Our target is a RidA family protein from Actinomycetes. The site spans a helical surface and neighbouring loops, and it mixes charged side chains with hydrophobic patches.

Here is the target: MARITKVTNAPAPSGRYSHAIVANGLIFCAGQGSKDPDTWVEAGLDLDEDGTIVGYDIRVQARGCFRNLSSVLASAGAGLDDVVEVNVYLVDMNDFAAMNEVFAEVFPDVQPVRTTIGVAGLPGRNFIEIRAVAVAPKPGEEQR

And here is our starting antibody Fv: VH: EVKLVESGGDLVKPGGSLKLSCAASGFTFSSYRMSWVRQTPDKRLEWVATINSDGDDTYYPDSVKGRFTISRDNAKNTLYLQIDSLKSEDTAIYFCARFNYILDEVYWGQGTSVTVSS VL: DIVMTQSPATLSVTPGDRVSLSCRASQTIVFFVHWYQQKSHESPRLLIKFASELASGIPSRFSGSGSGSDFTLSINSVEPEDVGVYYCQNDYQNSYTFGGGTKLEIK

The two are predicted to dock like this:
């Protein structure tokens, strides 16, 4: 079992958890929001002068999630094409169609199993969070 | 205001070496990944190196791997590029850059000129 | 390395034309591609991020499309100030390679 706790292009964990755990040939990735790994600011927000959220772009946030997830997978020697399971958490289910468009951009050929659910809220200023499980590469094992 | 100032470019012979520097100001340098990008005389842009915020991970294209070394000194807010075994195709203007596409933040320095000529 | 191939190398157009610039990656990069414009004697300016998102302050005549390995930058109605060189850049998994550029000229 390997714990991945530092990833160059993904936000550091905001608590006592790993970016990913590699176990039994699988990579278990922590959930990812849209935070930029350098500044920790969520993507795609429209803010008023008081910092109140007055709008957001779910496509921009979803791409941010997959950007961070891709960085975590890269640290384990894998990519988005190795993903076998995705969980999508939406604050507003009216965002499903737009999220699904981004999902199709990420997985045009690899079609992971997926669950999408509505949630009461997410950490930070995120309206989507995504977690994944992927197949880990083995030393000397060729992709088939 | 974000400011990136490169220095150390010079005329060198093939096989020679240079060390480029980039002084950073206007942001928390130690929190950001940094890159070197060069522009050749025919105006092609070429990425040459990237380093993570604390300096532990570095990335290079095959064309410079083994010859170029990116490094940083976070106490001095300075990015470096050691360029060894120089070839004529390394002739370019070398830019220090900070890219963050998620937040629509892209910053370039003014560049420093390297000429490799016999 | 991920190789980014742009075509055509040069494009000569009349103001008002709709133009499309091609960028092809040597492998899938999903949507992790960005487009820059560089005018003479200026630093490159970000136009499009993540294949299709318009960067802040960029006119709506610019758009991006594509996913996987084939990407297009479109200018709906070319204006004289659009003269310059256009670059795509890969941003997939710690690789940041640029395409060779497309030079846009006005006839």
């Amino acid at each position: 079992m390997a714990r991945i706790t530092k990833v160059t292009n993904a936000p550091a964990p905001s608590g006592r958890y790993s970016h990913a755990i590699v176990a039994n040939g699988l990579i278990f990735c922590a959930g990812q929001g849209s935070k930029d790994p350098d500044t920790w600011v969520e993507a795609g927000l429209d803010l008023d002068e008081d910092g109140t959220i007055v709008g957001y772009d779910i496509r921009v946030q979803a791409r941010g999630c997959f950007r961070n997830l891709s960085s975590v997978l890269a640290s384990a020697g894998a990519g988005l094409d190795d993903v076998v399971e995705v969980n999508v958490y939406l604050v507003d289910m009216n965002d499903f169609a737009a999220m699904n468009e981004v999902f199709a951009e990420v997985f045009p050929d690899v079609q992971p199993v997926r669950t999408t659910i509505g949630v009461a809220g997410l950490p930070g200023r995120n309206f989507i969070e995504i977690r994944a499980v992927a197949v880990a590469p083995k030393p000397g094992e060729e992709q088939r | 205001e974000v400011k990136l100032v490169e220095s150390g470019g010079d005329l060198v012979k093939p096989g020679g070496s240079l060390k480029l520097s980039c002084a950073a100001s206007g942001f928390t340098f130690s929190s950001y990944r940094m890159s070197w990008v060069r522009q050749t005389p025919d105006k092609r842009l070429e990425w040459v190196a990237t380093i993570n915020s604390d300096g532990d991970d570095t990335y290079y294209p095959d064309s410079v791997k083994g010859r170029f070394t990116i490094s940083r000194d976070n106490a001095k807010n300075t990015l470096y590029l050691q360029i060894d075994s120089l070839k004529s195709e390394d002739t370019a203007i070398y830019f220090c850059a900070r890219f963050n596409y998620i937040l629509d933040e892209v910053y370039w320095g003014q560049g420093t000129s390297v000429t490799v000529s016999s | 390395d991920i190789v980014m191939t742009q075509s055509p190398a040069t494009l000569s157009v009349t103001p008002g034309d709709r133009v499309s610039l091609s960028c092809r990656a040597s492998q899938t990069i999903v949507f992790f591609v960005h487009w820059y414009q560089q005018k003479s004697h200026e630093s490159p300016r970000l136009l499009i991020k993540f294949a299709s998102e318009l960067a802040s302050g960029i006119p709506s005549r610019f758009s991006g499309s594509g996913s996987g390995s084939d990407f297009t930058l479109s200018i709906n109605s070319v204006e004289p100030e659009d003269v310059g060189v256009y670059y795509c850049q890969n941003d997939y998994q710690n690789s940041y390679t640029f395409g060779g550029g497309t030079k846009l000229e006005i006839k």

Every structure and outcome we discuss is computed, and none is measured. H: and L: mark the antibody's heavy and light chains, each numbered sequentially, and residues without a prefix are the target's. Each variant is built on the template, the best design so far.

## Variant 1: H:Glu105

We begin with glutamine in place of H:Glu105, a CDR-H3 residue that only grazes Thr39. This is predicted to be very harmful, and the template stays. The antibody can no longer be placed reliably. Losing the charge may matter, but so faint a contact does not explain the result.

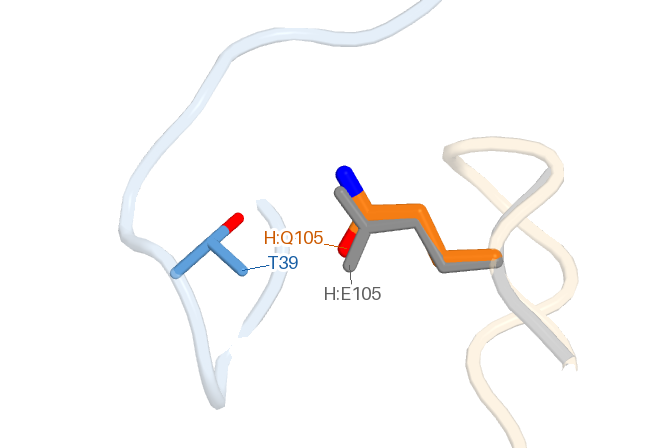
Glutamine in place of H:Glu105 near Thr39, with the old side chain gray, the new one orange and the target blue. Here and below, any dashes link polar atoms that lie close in one sampled model; a bond that most other predictions lack is treated as absent in the text.

## Variant 2: H:Leu103

Next comes serine in place of H:Leu103, which rests against the loop residues Asp36, Thr39 and Val41. Predicted binding is improved, and this becomes the template. Serine keeps those neighbours and adds hydrogen bonds to Asp36 and Thr39, while H:Tyr59 meets Thr8. A small hydroxyl probably suits this polar loop better than a hydrocarbon.

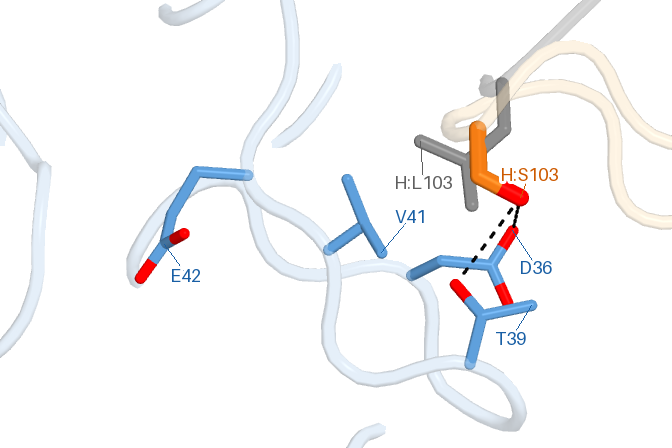
Serine in place of H:Leu103, with Asp36, Thr39 and Val41.

## Variant 3: H:Asn52, H:Ile102, L:Asn94

Now take leucine in place of H:Asn52, arginine in place of H:Ile102 and threonine in place of L:Asn94. H:Asn52 skims Thr8, the isoleucine lies among Lys35, Asp36, Ala43, Gly64 and Arg67, and L:Asn94 hydrogen-bonds to Asn9.

The set is expected to hurt badly and is dropped. Arginine finds hydrogen bonds to Asn68 and the loop backbone, but brings positive charge close to Arg67, and threonine loses Asn9. Either could contribute.

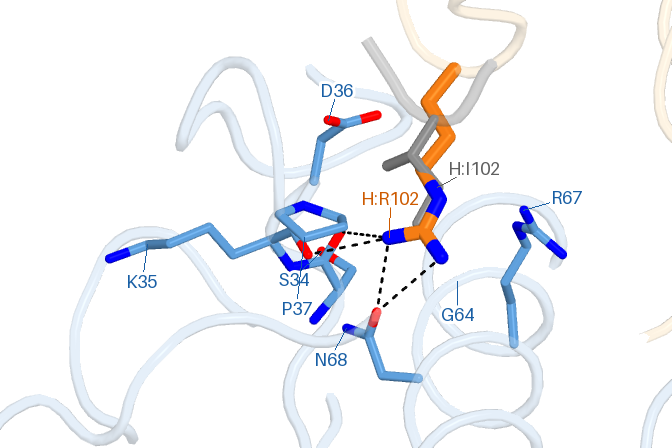
Arginine in place of H:Ile102, with Ser34, Lys35, Arg67 and Asn68.

## Variant 4: H:Asp54, H:Asn100, H:Ile102

Here we have glutamate in place of H:Asp54, serine in place of H:Asn100 and leucine in place of H:Ile102. The aspartate pairs with Lys6, the asparagine hydrogen-bonds to Asp36 and Asp38, and the isoleucine sits between loop and helix.

Together they are predicted to be helpful, and all enter the template. Glutamate keeps the salt bridge and serine largely lets go. Leucine contacts Gly64 and Arg67, with its backbone bonded to Asp36. It may seat the loop better, though no mutation can take sole credit.

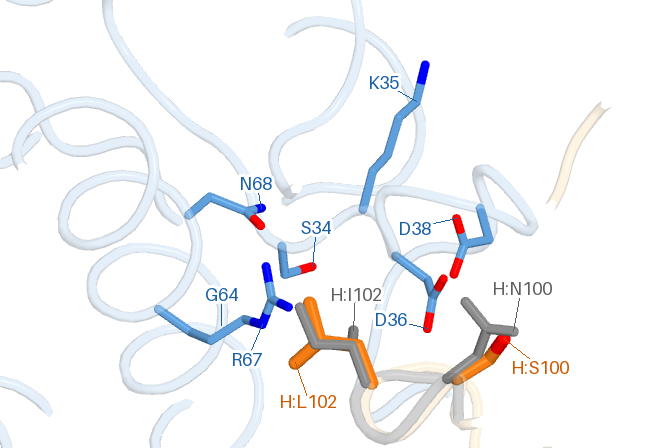
Leucine in place of H:Ile102 and serine in place of H:Asn100, with Asp36, Asp38, Gly64 and Arg67.

## Variant 5: H:Tyr32, H:Arg33

In CDR-H1, consider phenylalanine in place of H:Tyr32 and lysine in place of H:Arg33. The tyrosine leans on Asp38 and Thr39, while the arginine bonds to Asn9 and Asp38 and lies near Arg67.

The pair is expected to help, and we carry both forward. Phenylalanine retains the packing. Lysine gives up the Asp38 salt bridge but no longer crowds Arg67, which regains a salt bridge with L:Asp91. Reduced repulsion is a plausible reason, although the mutations are not separated.

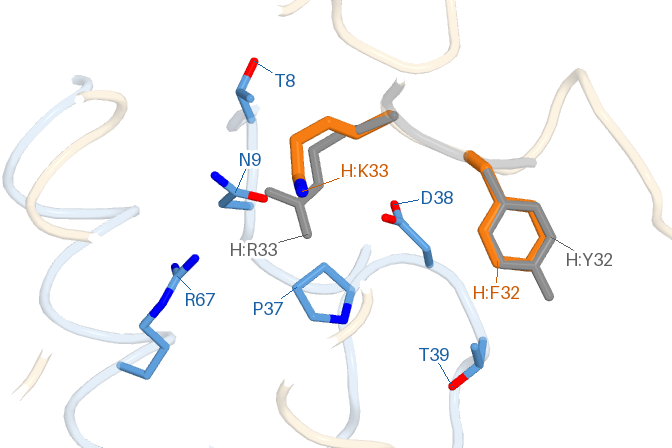
Lysine in place of H:Arg33 and phenylalanine in place of H:Tyr32, with Asn9, Asp38, Thr39 and Arg67.

## Variant 6: H:Glu54, H:Glu105, L:Tyr92

This variant has asparagine in place of H:Glu54, lysine in place of H:Glu105 and leucine in place of L:Tyr92. H:Glu54 pairs with Lys6, H:Glu105 grazes Thr39, and the tyrosine brushes Ser70, Gly79 and Leu80.

Predicted binding is reduced, so we keep none. Lysine settles against Thr39, but asparagine loses the salt bridge and leucine only skims Ser70. Removing acidic groups may be the cost, but we cannot divide the blame.

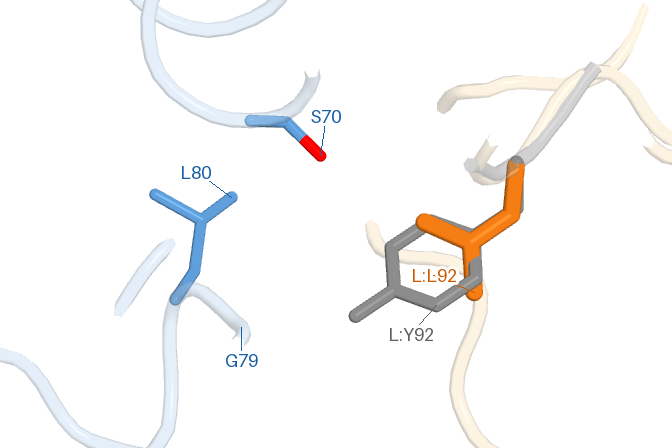
Leucine in place of L:Tyr92, with Ser70, Gly79 and Leu80.

## Variant 7: H:Glu105, L:Val30, L:Tyr92

Two of those lightly engaged positions return, with arginine in place of H:Glu105 and aspartate in place of L:Tyr92. Alongside comes isoleucine in place of L:Val30, which touches Val106.

The combination is predicted to be harmful, and the template stands. Isoleucine also reaches Leu80, but L:Gln93 loses Ala74 and Ala78. Replacing the neighbouring tyrosine may unsettle CDR-L3, and losing H:Glu105 is again suspect.

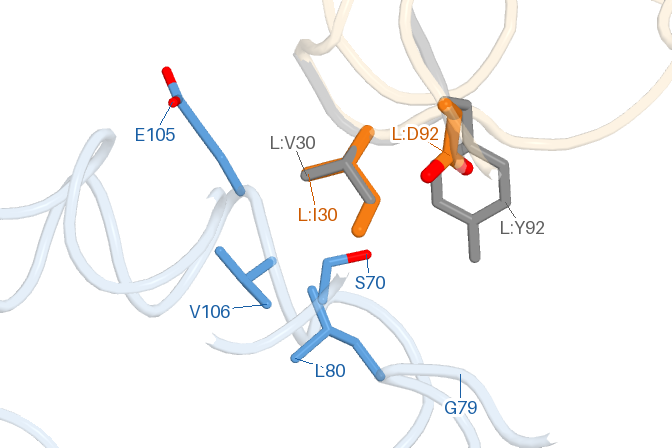
Isoleucine in place of L:Val30 and aspartate in place of L:Tyr92, with Ser70, Leu80 and Val106.

## Variant 8: H:Tyr101, L:Phe31

What about arginine in place of H:Tyr101 and valine in place of L:Phe31? The tyrosine hardly meets Asp36, whereas the phenylalanine covers Arg63, Val102, Glu105 and Val106.

Predicted binding is sharply reduced, and both are discarded. Valine reaches only Glu105 and may be too short for this patch. Arginine remains marginal to the interface, but could disturb CDR-H3.

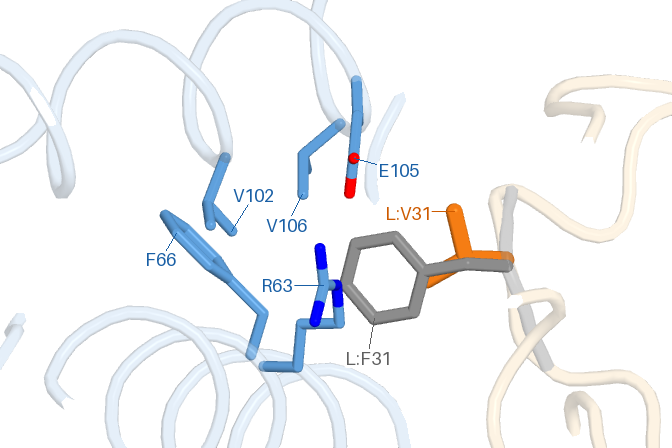
Valine in place of L:Phe31, with Arg63, Val102, Glu105 and Val106.

## Variant 9: H:Ser103, L:Glu53, L:Asp91

Next are glutamate in place of H:Ser103, asparagine in place of L:Glu53 and glycine in place of L:Asp91. The serine bonds to Asp36 and Thr39, and the two acids pair with Arg63 and Arg67, respectively.

These are expected to hurt severely and go no further. No dependable arrangement of the complex emerges. Plausibly, the mutations strip both arginines of their partners while pushing negative charge toward Asp36.

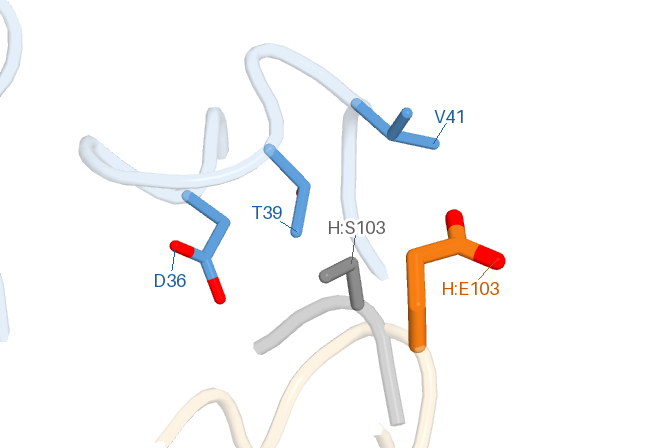
Glutamate in place of H:Ser103, with Asp36, Thr39 and Val41.

## Variant 10: H:Lys33, L:Phe31

Now look at valine in place of H:Lys33, which contacts Asn9 and Asp38, and methionine in place of L:Phe31, on the helical patch around Val106.

The pair is predicted to be harmless, but without a gain the template stays. Valine keeps the backbone bond to Asp38, suggesting that lysine's charge is dispensable. Methionine holds only Arg63, the contact that valine loses in variant 8. That may suffice, or new contacts from L:Val30 and L:Gln93 may compensate.

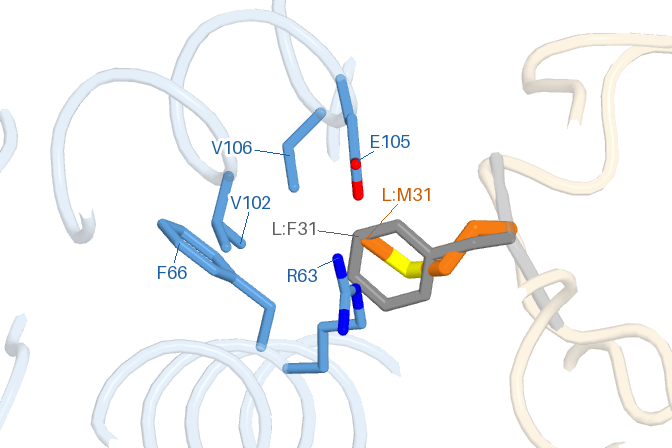
Methionine in place of L:Phe31, with Arg63, Val102 and Val106.

## Variant 11: H:Leu102

Take lysine in place of H:Leu102, which nestles against Asp36, Gly64 and Arg67. Predicted binding is greatly reduced, so leucine remains. The complex has no trustworthy geometry. As with arginine earlier, a positive side chain beside Arg67 is the likely problem.

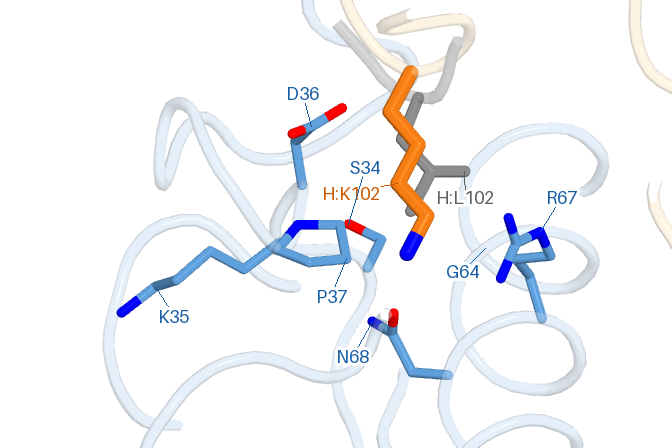
Lysine in place of H:Leu102, laid onto the earlier design's pose, with Asp36, Gly64 and Arg67.

## Variant 12: H:Phe32

Here is methionine in place of H:Phe32, whose ring lies against Asp38 and Thr39. Predicted binding is essentially unchanged, and we keep phenylalanine. Methionine retains Asp38, and H:Ser100 gains a hydrogen bond to it. An aromatic ring seems optional here.

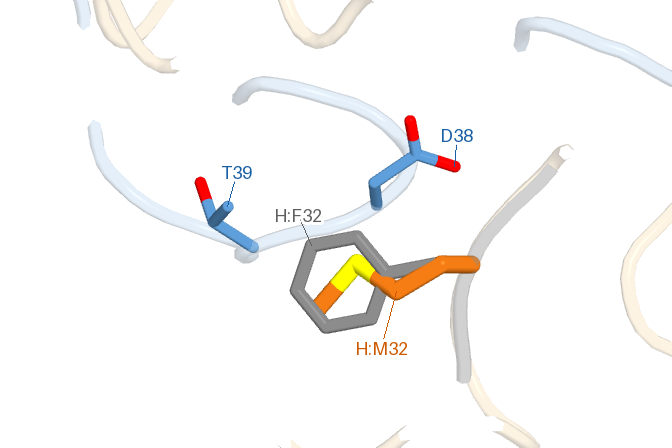
Methionine in place of H:Phe32, with Asp38 and Thr39.

## Variant 13: L:Asp91

In CDR-L3, we have tyrosine in place of L:Asp91, the salt-bridge partner of Arg67. The mutation is predicted to be highly harmful and is set aside. The antibody's placement becomes uncertain. The lost charge pair probably matters, although the ring's bulk could too.

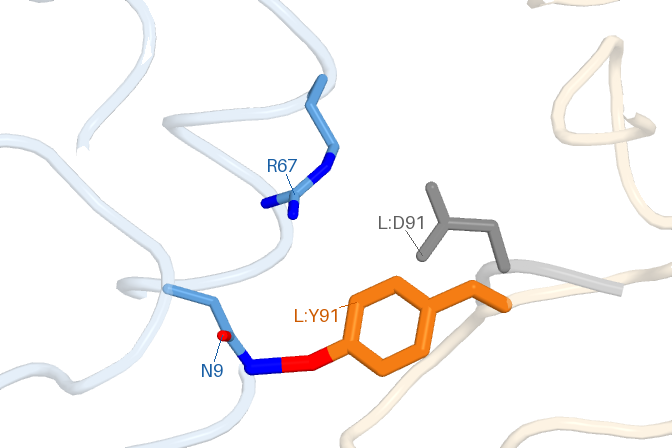
Tyrosine in place of L:Asp91, with Asn9 and Arg67.

## Variant 14: H:Phe32, H:Phe99, L:Phe50

Consider arginine in place of H:Phe32, leucine in place of H:Phe99 and leucine in place of L:Phe50. In that order, the rings contact Asp38 and Thr39, graze Asp38, and rest on Arg67.

This is expected to hurt a great deal, and the template holds. Arginine bonds to the Asp38 backbone, but L:Leu50 meets Arg63 instead of Arg67, and H:Lys33 now sits near Arg67. Lost packing and added repulsion there could both contribute.

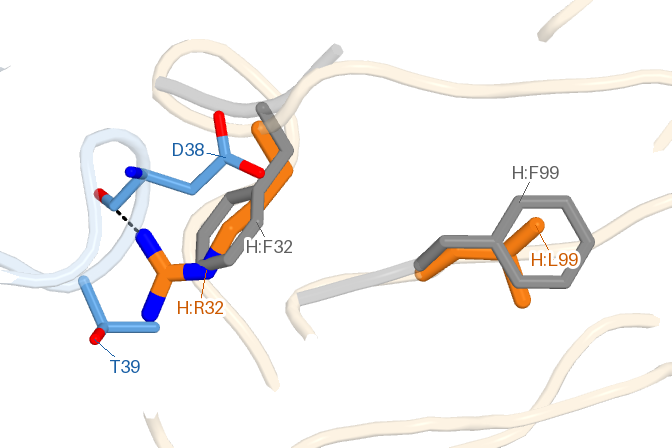
Arginine in place of H:Phe32 and leucine in place of H:Phe99, with Asp38 and Thr39.

## Variant 15: H:Glu54

Over in CDR-H2 comes methionine in place of H:Glu54, which forms a salt bridge with Lys6. Predicted binding is about the same, and glutamate stays. Methionine finds no lasting contact, so this bridge appears expendable, perhaps because H:Asp56 also pairs with Lys6.

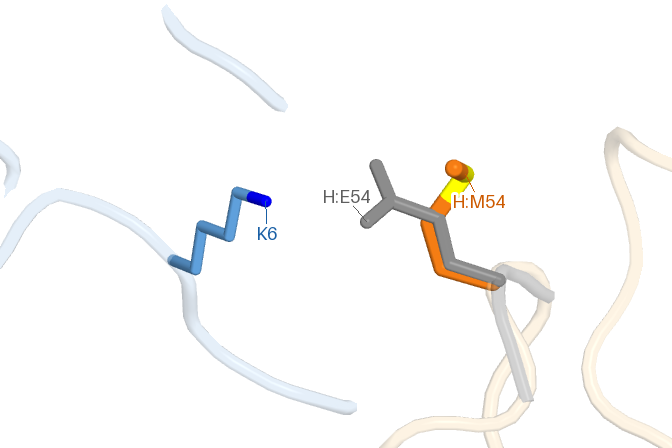
Methionine in place of H:Glu54, with Lys6.

## Variant 16: L:Val30

Now we see isoleucine in place of L:Val30, the neighbour of Val106, on its own. It is predicted to be harmless, though no better, and is not adopted. Isoleucine adds contact with Leu80 to little effect, which suggests that the other mutations cause the setback in variant 7.

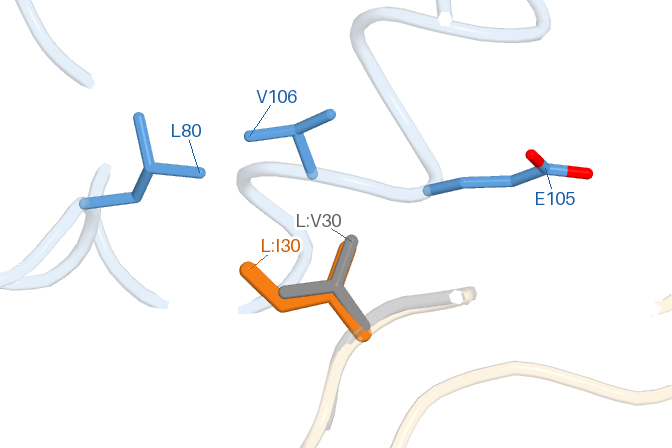
Isoleucine in place of L:Val30, with Leu80, Glu105 and Val106.

## What the predictions favor

The best design overall is variant 5, which also carries the mutations of variants 2 and 4. Its predicted binding is greatly improved over the start, and its interface is modelled with confidence.

Here is its sequence: VH: EVKLVESGGDLVKPGGSLKLSCAASGFTFSSFKMSWVRQTPDKRLEWVATINSEGDDTYYPDSVKGRFTISRDNAKNTLYLQIDSLKSEDTAIYFCARFSYLSDEVYWGQGTSVTVSS VL: DIVMTQSPATLSVTPGDRVSLSCRASQTIVFFVHWYQQKSHESPRLLIKFASELASGIPSRFSGSGSGSDFTLSINSVEPEDVGVYYCQNDYQNSYTFGGGTKLEIK

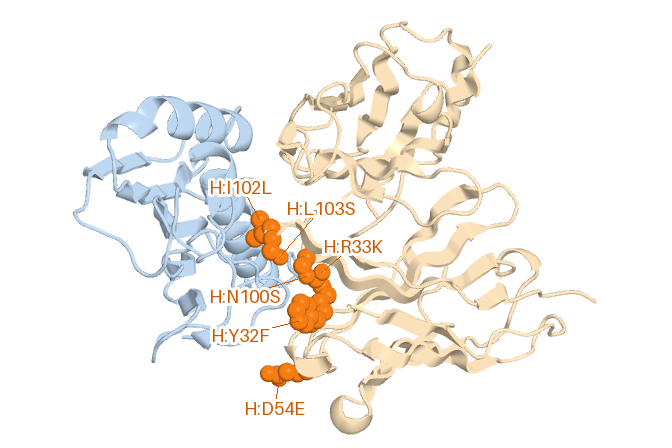
The whole final complex, with the target pale blue, the binder pale orange and side chains that differ from the start as orange spheres.

So what does this target want? Around Arg67, the predictions favor an acid, L:Asp91, with uncharged packing from H:Leu102, L:Phe32 and L:Phe50. At Asp36 and Thr39 they favor a small hydrogen-bonding side chain, H:Ser103, the only gain we can trace to one mutation. At Arg63 they appear to favor the acid L:Glu53 and a sizeable hydrophobic residue such as L:Phe31, though that evidence comes from combined mutations.

There is some freedom at H:Phe32, H:Lys33, H:Glu54 and L:Val30. H:Glu105 is best retained, even though its contacts do not tell us why. Above all, the predictions favor leaving Arg67 its acidic partner and keeping positive side chains away from it.